# Design review of a nanobody against a stress-response A/B barrel protein

The target was a stress-response A/B barrel domain-containing protein from leotiomyceta.

Target sequence: MPITRVTLFKVPEEEHRQQLLAMYKTMAQDALKDGKPYIRSVRAGSTFDDQRRQGYTLAVVSEFDSVDDMNYYDNDCKAHANLKVVAKNVHQGVMMTFFESVTN

Starting nanobody, numbered sequentially along the chain: QVQLQESGGGLVQPGGSLRLSCAASGSISSISMNGWYRQAPGKQRELVAAITRRGSTIYADSVKGRFTISRDNAKNTVYLQMNSLKPEDTAVYYCTAEVNPSFIDYWGQGTQVTVSS

Backbone model:
Amino acid sequence: MPITRVTLFKVPEEEHRQQLLAMYKTMAQDALKDGKPYIRSVRAGSTFDDQRRQGYTLAVVSEFDSVDDMNYYDNDCKAHANLKVVAKNVHQGVMMTFFESVTN
Amino acid sequence: QVQLQESGGGLVQPGGSLRLSCAASGSISSISMNGWYRQAPGKQRELVAAITRRGSTIYADSVKGRFTISRDNAKNTVYLQMNSLKPEDTAVYYCTAEVNPSFIDYWGQGTQVTVSS
């Protein structure tokens, strides 16, 4: 039922990472559907320097009530559109996947 | 695959108006957001306006109240109405289309807008 989404960015410049993280910090409050917050949670941070990160320097874990809410996030949400405009200028790669958790 | 073609650029006097058009073809049903960017000589490319699939709009502060982005879904065309033009608006204007799942943008070839006093 709930959807967990993992997004990884290759953002080499620290100032750009801090810009995106500032937007993520308030995303759960700023993202509105029909005038109301709809994202269950957003956690984001710079990744630790570990060779297994494969250049992915920023990680985001977000939760939605449904695929429909995630689709709204991707196609309609103004707060996310603002973030995407910034991300496009600063990233060198993105990976995203989403799933229903089999754990509590 | 999405192909984009801009038109409507040209020379205009300060205070004048232009309407840019961006015709889209190809896999247009996958577009999540359309946009207009501009780049003046010696400057970085900057966002001018964007419109989401449901019609939410974003504008750069420098153009708010003067420029309007819109979309005609029947014609698969995105417009930028530019009013009260200033010399600072002189740039090459590019239309863009974002295809989900995110961050892949298609770009047009650009159209020159020159506002000359």
């Amino acid at each position: 039922m709930p959807i967990t989404r993992v997004t990884l960015f290759k953002v080499p410049e620290e100032e750009h990472r801090q810009q995106l993280l500032a937007m993520y910090k308030t995303m759960a409050q700023d993202a509105l559907k029909d005038g109301k917050p709809y994202i269950r949670s957003v956690r984001a941070g710079s990744t630790f320097d570990d060779q297994r990160r494969q250049g992915y320097t920023l990680a985001v874990v977000s939760e939605f009530d449904s695929v429909d809410d995630m689709n709204y996030y991707d196609n309609d949400c103004k707060a996310h559109a603002n973030l995407k405009v910034v991300a496009k200028n600063v990233h060198q790669g993105v990976m995203m996947t989403f799933f229903e958790s089999v754990t509590n | 695959q999405v192909q984009l073609q801009e038109s409507g650029g040209g020379l205009v006097q300060p205070g004048g108006s232009l309407r840019l058009s961006c015709a889209a073809s190809g896999s247009i049903s996958s577009i999540s957001m359309n946009g207009w960017y501009r780049q003046a000589p010696g400057k970085q490319r900057e966002l001018v306006a964007a419109i989401t699939r449901r019609g939410s709009t974003i504008y750069a502060d420098s153009v708010k109240g003067r420029f309007t982005i819109s979309r005609d879904n029947a014609k698969n065309t995105v417009y930028l109405q530019m009013n009260s033009l200033k010399p600072e608006d002189t740039a090459v204007y590019y239309c863009t289309a974002e295809v989900n799942p995110s961050f892949i943008d298609y770009w047009g070839q650009g159209t020159q807008v020159t506002v000359s006093s």

All structures and outcomes here were predicted by computation, and none was measured experimentally.

Variant 1. I104Y, in the nanobody's CDR3, was predicted to stabilize the complex. Isoleucine had made no consistent contact, whereas tyrosine lay against target H91 and hydrogen-bonded to the backbone of target V94. The neighboring binder residue F103 also gained contacts with target T7 and H91. A longer side chain with a polar tip probably helped the loop reach this patch, and the variant became the baseline.

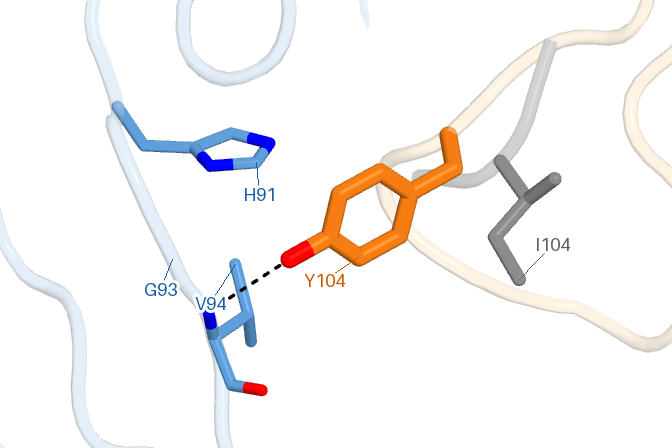
I104Y beside target H91, G93 and V94, with the old side chain gray, the new one orange and target residues blue. Only one of the repeated predictions is pictured each time, with dashes for its possible hydrogen bonds; some don't hold up in repeat predictions, and the text doesn't count them.

Variant 2. M33S, in CDR1, was computed to be unfavorable and was dropped. Methionine had rested on A81 and K84 in a target helix, but serine only grazed target K88. Binder E98 also lost its packing against both lysines. Serine was probably too small and polar to cover this surface.

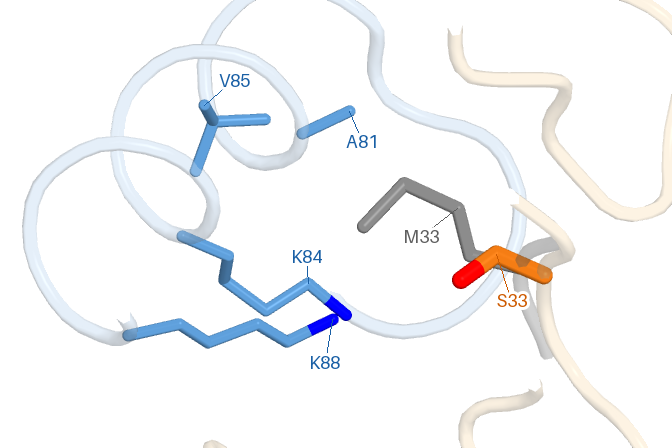
M33S with target A81, K84, V85 and K88.

Variant 3. S56A, in CDR2, left predicted stability essentially unchanged, so the baseline stayed. Alanine sat against target K78 as serine had, suggesting that the serine hydroxyl contributed little.

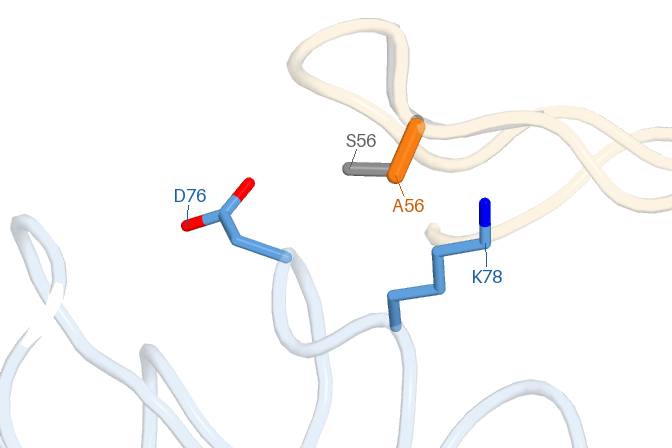
S56A near target D76 and K78.

Variant 4. F103L, in CDR3, was computed to be neutral and was not kept. Leucine preserved the ring's contacts with target F9, K84 and V94 but gave up those with T7, A87 and H91. Binder Y104 also lost its hydrogen bond to target V94. The contacts did not explain why these losses cost so little.

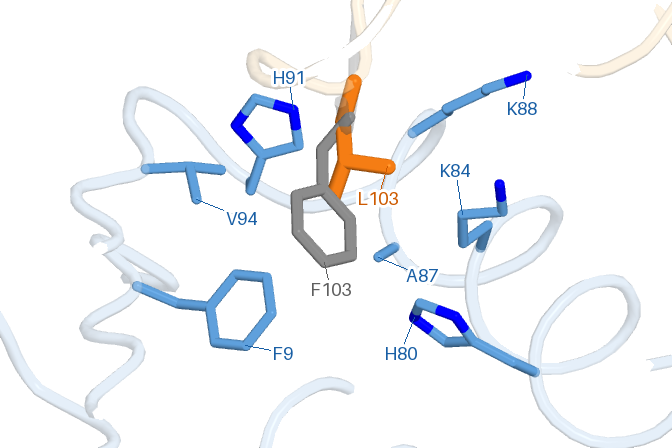
F103L among target F9, H80, K84, A87, K88, H91 and V94.

Variant 5. I58F, in CDR2, was predicted to destabilize the complex and was set aside. The ring kept isoleucine's contacts with target A81 and N82 and added V85. However, binder R53, R54 and T57 lost backbone hydrogen bonds to target N75, D76 and K78, respectively. The extra bulk may have disturbed the seating of CDR2.

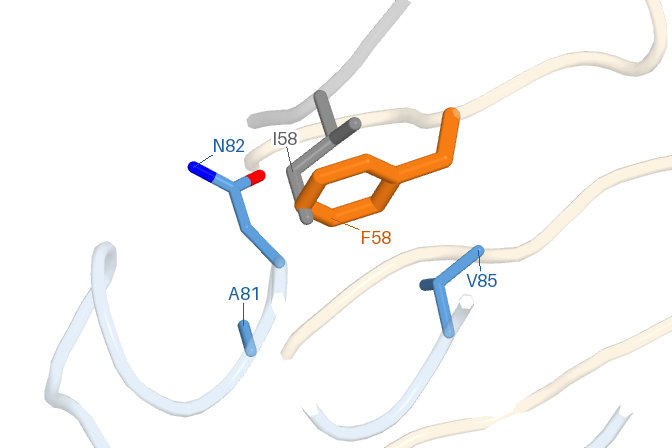
I58F with target A81, N82 and V85.

Variant 6. M33F was computed to be favorable and joined I104Y in the baseline. Phenylalanine retained methionine's contacts with target A81 and K84 and extended to V85 and K88. In the binder framework, Y37 gained a hydrogen bond to the backbone of target V85, and both Y37 and R45 engaged target N89, although a few contacts elsewhere were lost. Taken with M33S, this suggested that the helix's small hydrophobic residues and lysine carbon chains suited a large nonpolar partner.

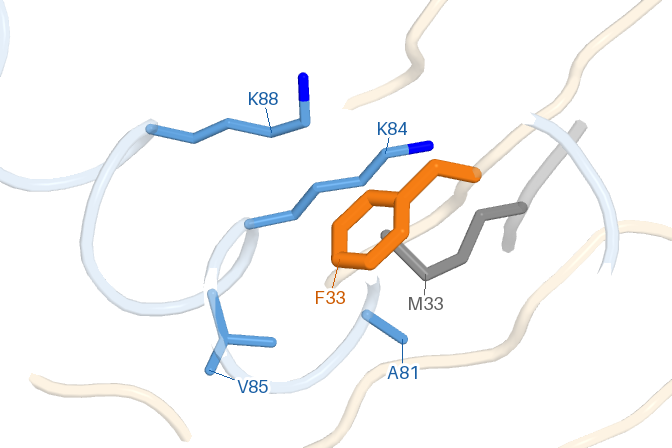
M33F beside target A81, K84, V85 and K88.

Variant 7. S32N, in CDR1, was predicted to be unfavorable and was not retained. Serine had only brushed the target, while asparagine hydrogen-bonded to the backbone of target D74 and leaned on N75. Binder F33, however, lost target K84 and K88, and binder Y37 lost its hydrogen bond. The local gain seemed to come at the expense of packing along the helix.

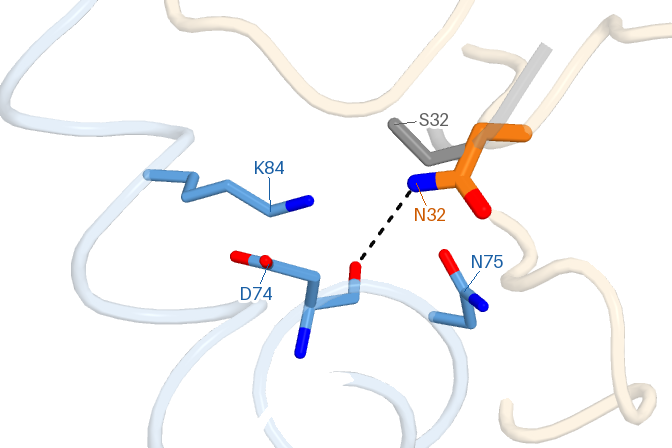
S32N near target D74, N75 and K84.

Variant 8. F103W made no appreciable difference to predicted stability, and phenylalanine stayed. In this baseline, binder F103 lay against target D74, and tryptophan did the same. The larger ring found no additional partner.

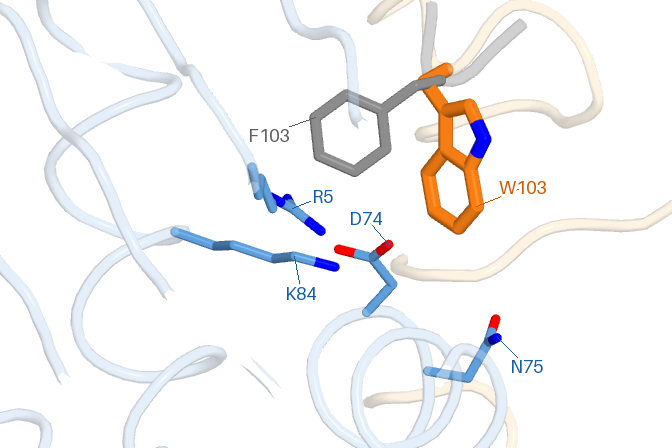
F103W with target R5, D74, N75 and K84.

Variant 9. For P101G, in CDR3, the computed effect was neutral, leaving the baseline in place. Proline had no persistent target contact, and the more flexible glycine only skimmed target D74. Binder R54 and S56 gained contacts while F33 and Y37 lost some, and these changes may have offset each other.

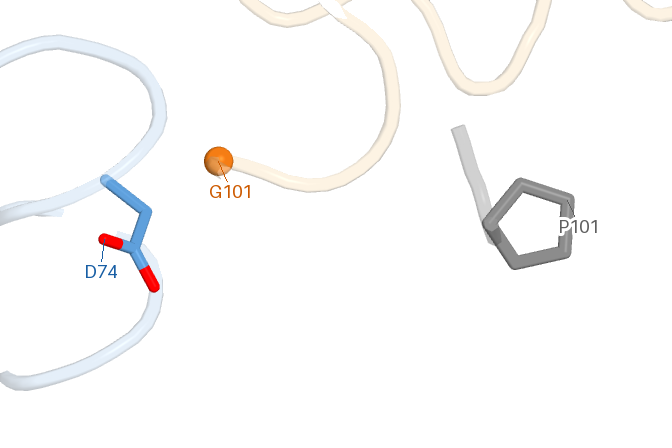
P101G near target D74, with the old binder superimposed on the new pose.

Variant 10. I58F, now in the presence of F33, was predicted to destabilize the complex strongly and was rejected. Isoleucine had contacted target K78, A81 and N82, but the ring met only V85. Binder Y37 and R45 lost contacts with target V85 and N89, and new packing by binder F103 did not compensate. The ring again appeared to fit poorly against the helix.

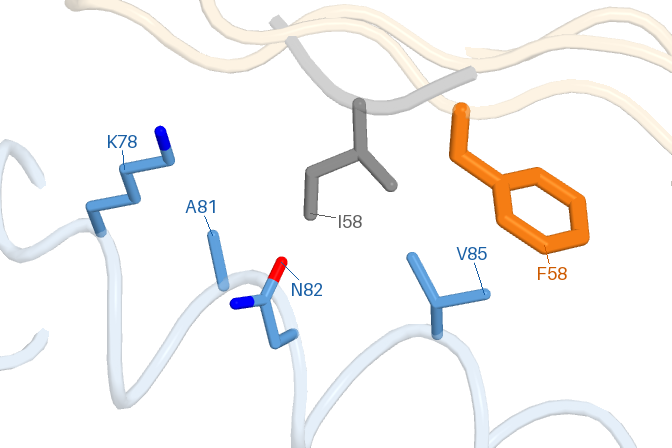
I58F among target K78, A81, N82 and V85.

Variant 11. E98D, in CDR3, was computed to be roughly equivalent to the baseline and was not adopted. Aspartate kept the salt bridges to target K84 and K88, though not glutamate's packing on K88, which binder T96 now contacted. A shorter side chain was apparently sufficient while it supplied the negative charge.

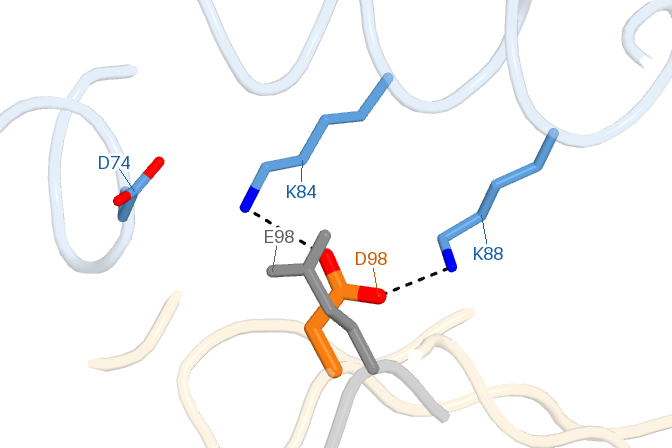
E98D with target D74, K84 and K88.

Variant 12. S56Y was predicted to stabilize the complex. Serine had scarcely reached target D76 and K78, whereas tyrosine lay across K78 and A81 and hydrogen-bonded to N82. Binder R53 also gained a salt bridge to target D76, while binder F33, T57 and I58 each gave up some contact. Since alanine had been neutral, the benefit plausibly came from the ring's reach and its hydroxyl. S56Y was carried forward with I104Y and M33F.

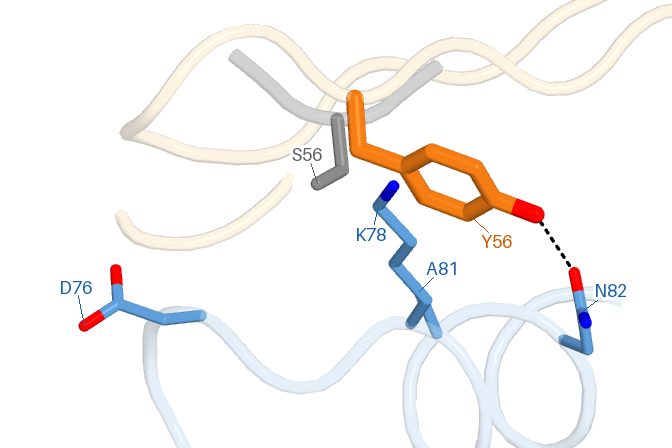
S56Y beside target D76, K78, A81 and N82.

Variant 13. F103W, repeated on the new baseline, was computed to have little effect and was not kept. Where phenylalanine had touched target D74, tryptophan settled against F9, K84, A87 and V94. That largely hydrophobic patch would ordinarily suit an indole ring, so the contacts left the lack of benefit unexplained.

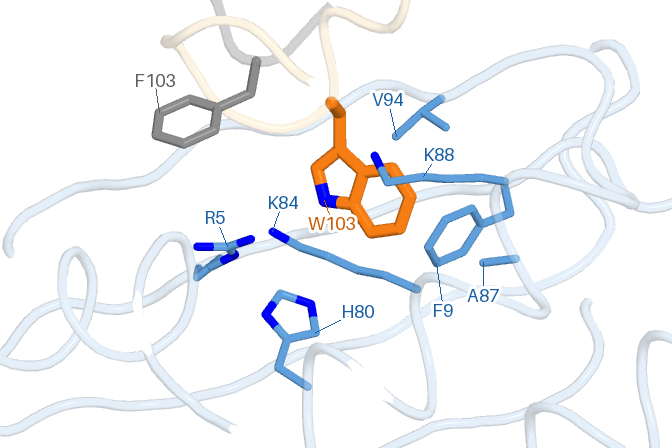
F103W among target R5, F9, H80, K84, A87, K88 and V94.

Variant 14. A50Y, in CDR2, was computed to be highly unfavorable and was discarded. Alanine had lightly touched target V85, while tyrosine pressed against it and hydrogen-bonded to target K88. The nanobody shifted, with its F33 moving from target V85 and K88 to N75 and A81, and its Y37 losing the bond to V85. There was probably no room for a large ring in the original pose.

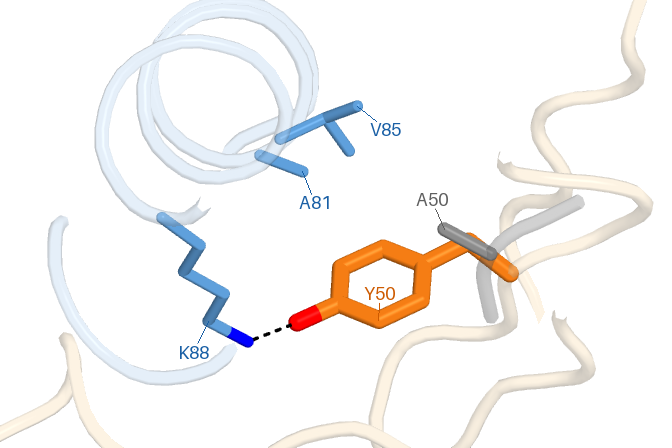
A50Y with target A81, V85 and K88.

Variant 15. With R53N, in CDR2, predicted stability stayed about level, and the baseline was unchanged. Arginine had rested on target N75 and formed a salt bridge with D76, while asparagine hardly met either. That bridge seemed dispensable, perhaps because binder R54 could also pair with target D76.

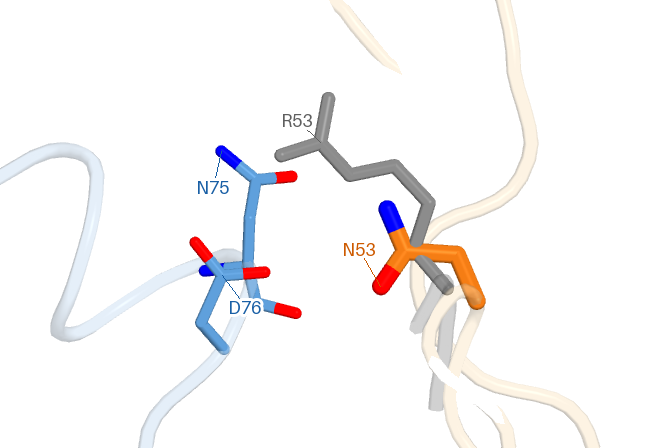
R53N near target N75 and D76.

Variant 16. E98M was predicted to be strongly unfavorable and was dropped. Glutamate had paired with target K84 and K88, which uncharged methionine cannot do. The variant could not be placed reliably on the target, so its contacts were unknown. Alongside the neutral E98D, the result pointed to a need for negative charge here.

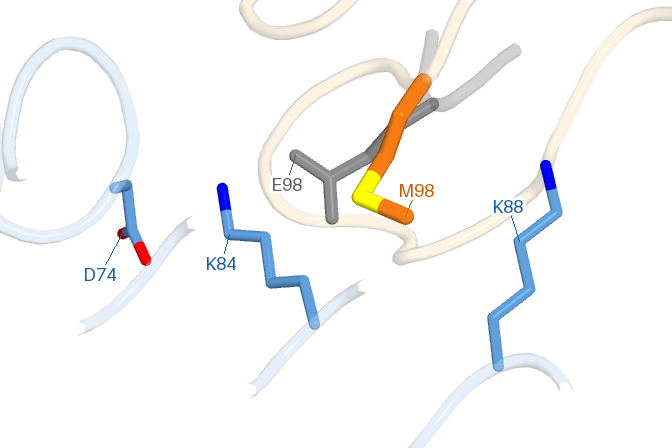
E98M with target D74, K84 and K88.

Variant 17. I58T was predicted to destabilize the complex severely, so isoleucine remained. Threonine formed a hydrogen bond to target N82 but lost isoleucine's packing on A81 and N82. The polar bond was apparently a poor replacement for nonpolar coverage of the helix.

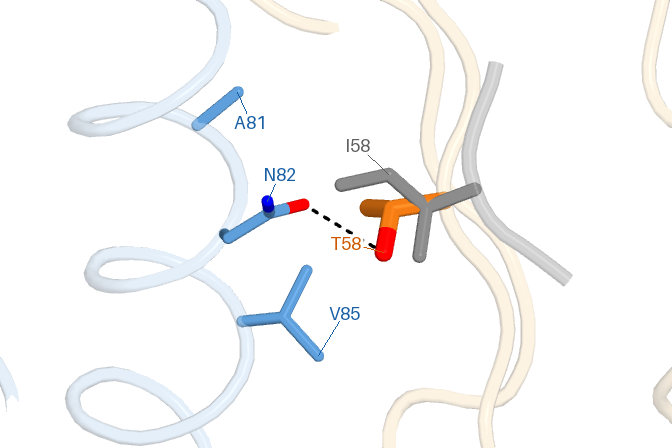
I58T beside target A81, N82 and V85.

Variant 18. S32A was computed to be neutral and was not carried forward. Alanine lay against target N75 as serine had, and binder F33 regained contact with target A81. Given the S32N result, small size seemed to matter more here than the hydroxyl.

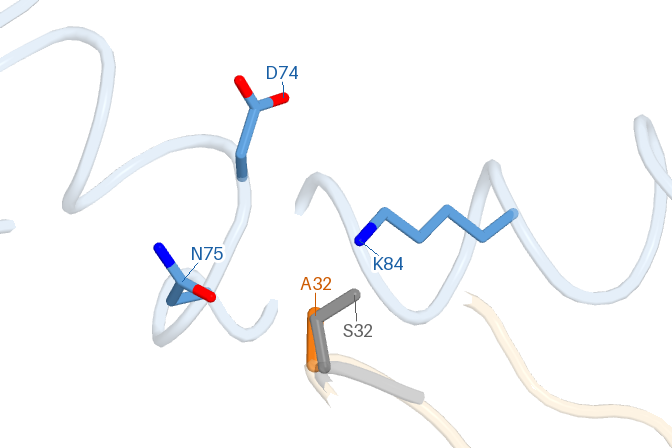
S32A near target D74, N75 and K84.

Variant 19. For I58L, the computed effect was highly unfavorable, and the baseline stood. Leucine still contacted target A81 and N82, yet binder Y37 and R45 lost contacts with target V85 and N89. Binder F103 gained packing, as in variant 10, without offsetting the loss. Because leucine and isoleucine differ only in branching, exact shape probably mattered to how the framework met the helix.

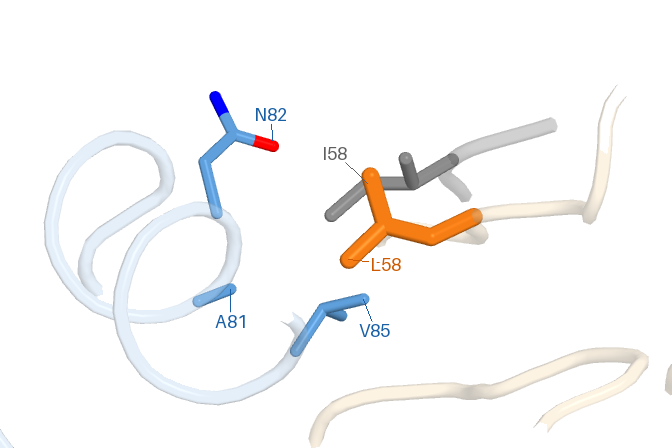
I58L with target A81, N82 and V85.

The best design overall was M33F+S56Y+I104Y. It was predicted to form a far more stable complex than the starting nanobody, and its interface was modelled with confidence.

Final sequence: QVQLQESGGGLVQPGGSLRLSCAASGSISSISFNGWYRQAPGKQRELVAAITRRGYTIYADSVKGRFTISRDNAKNTVYLQMNSLKPEDTAVYYCTAEVNPSFYDYWGQGTQVTVSS

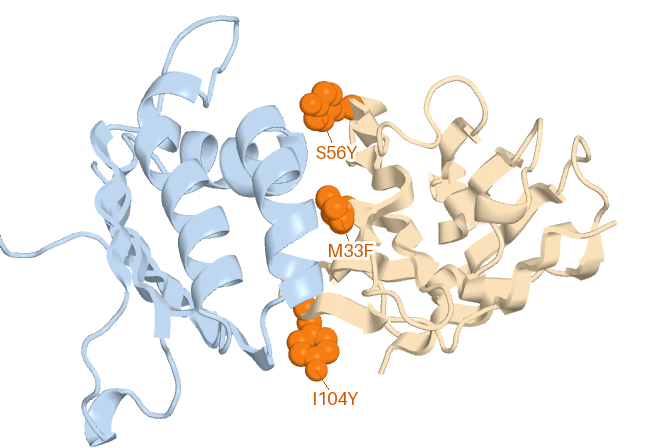
The whole final complex, with the target pale blue, the binder pale orange and the M33F+S56Y+I104Y side chains as orange spheres.

The predictions favored a binder that covered the target's helical surface from D74 to N89. Aromatic rings suited binder positions 33 and 56, with F33 over target K84, V85 and K88, and Y56 over K78 and A81 while bonding to N82. Position 58 called for isoleucine, and position 98 for an acid facing target K84 and K88. Around these, binder Y37, R45 and L47 met target V85 and N89, while binder R54 and D105 paired with target D76 and K88, although none of these was varied. Binder Y104 was favorable when introduced but made no steady contact in the final model, leaving its later role uncertain.

The substitutions tried at binder positions 53, 101 and 103 were tolerated without predicted gain. The predictions favored keeping positions 32 and 50 small, and avoiding a small polar residue at 33, loss of charge at 98, or even a conservative replacement of I58. They also argued against adding a local hydrogen bond when it cost the binder its broader fit along the helix.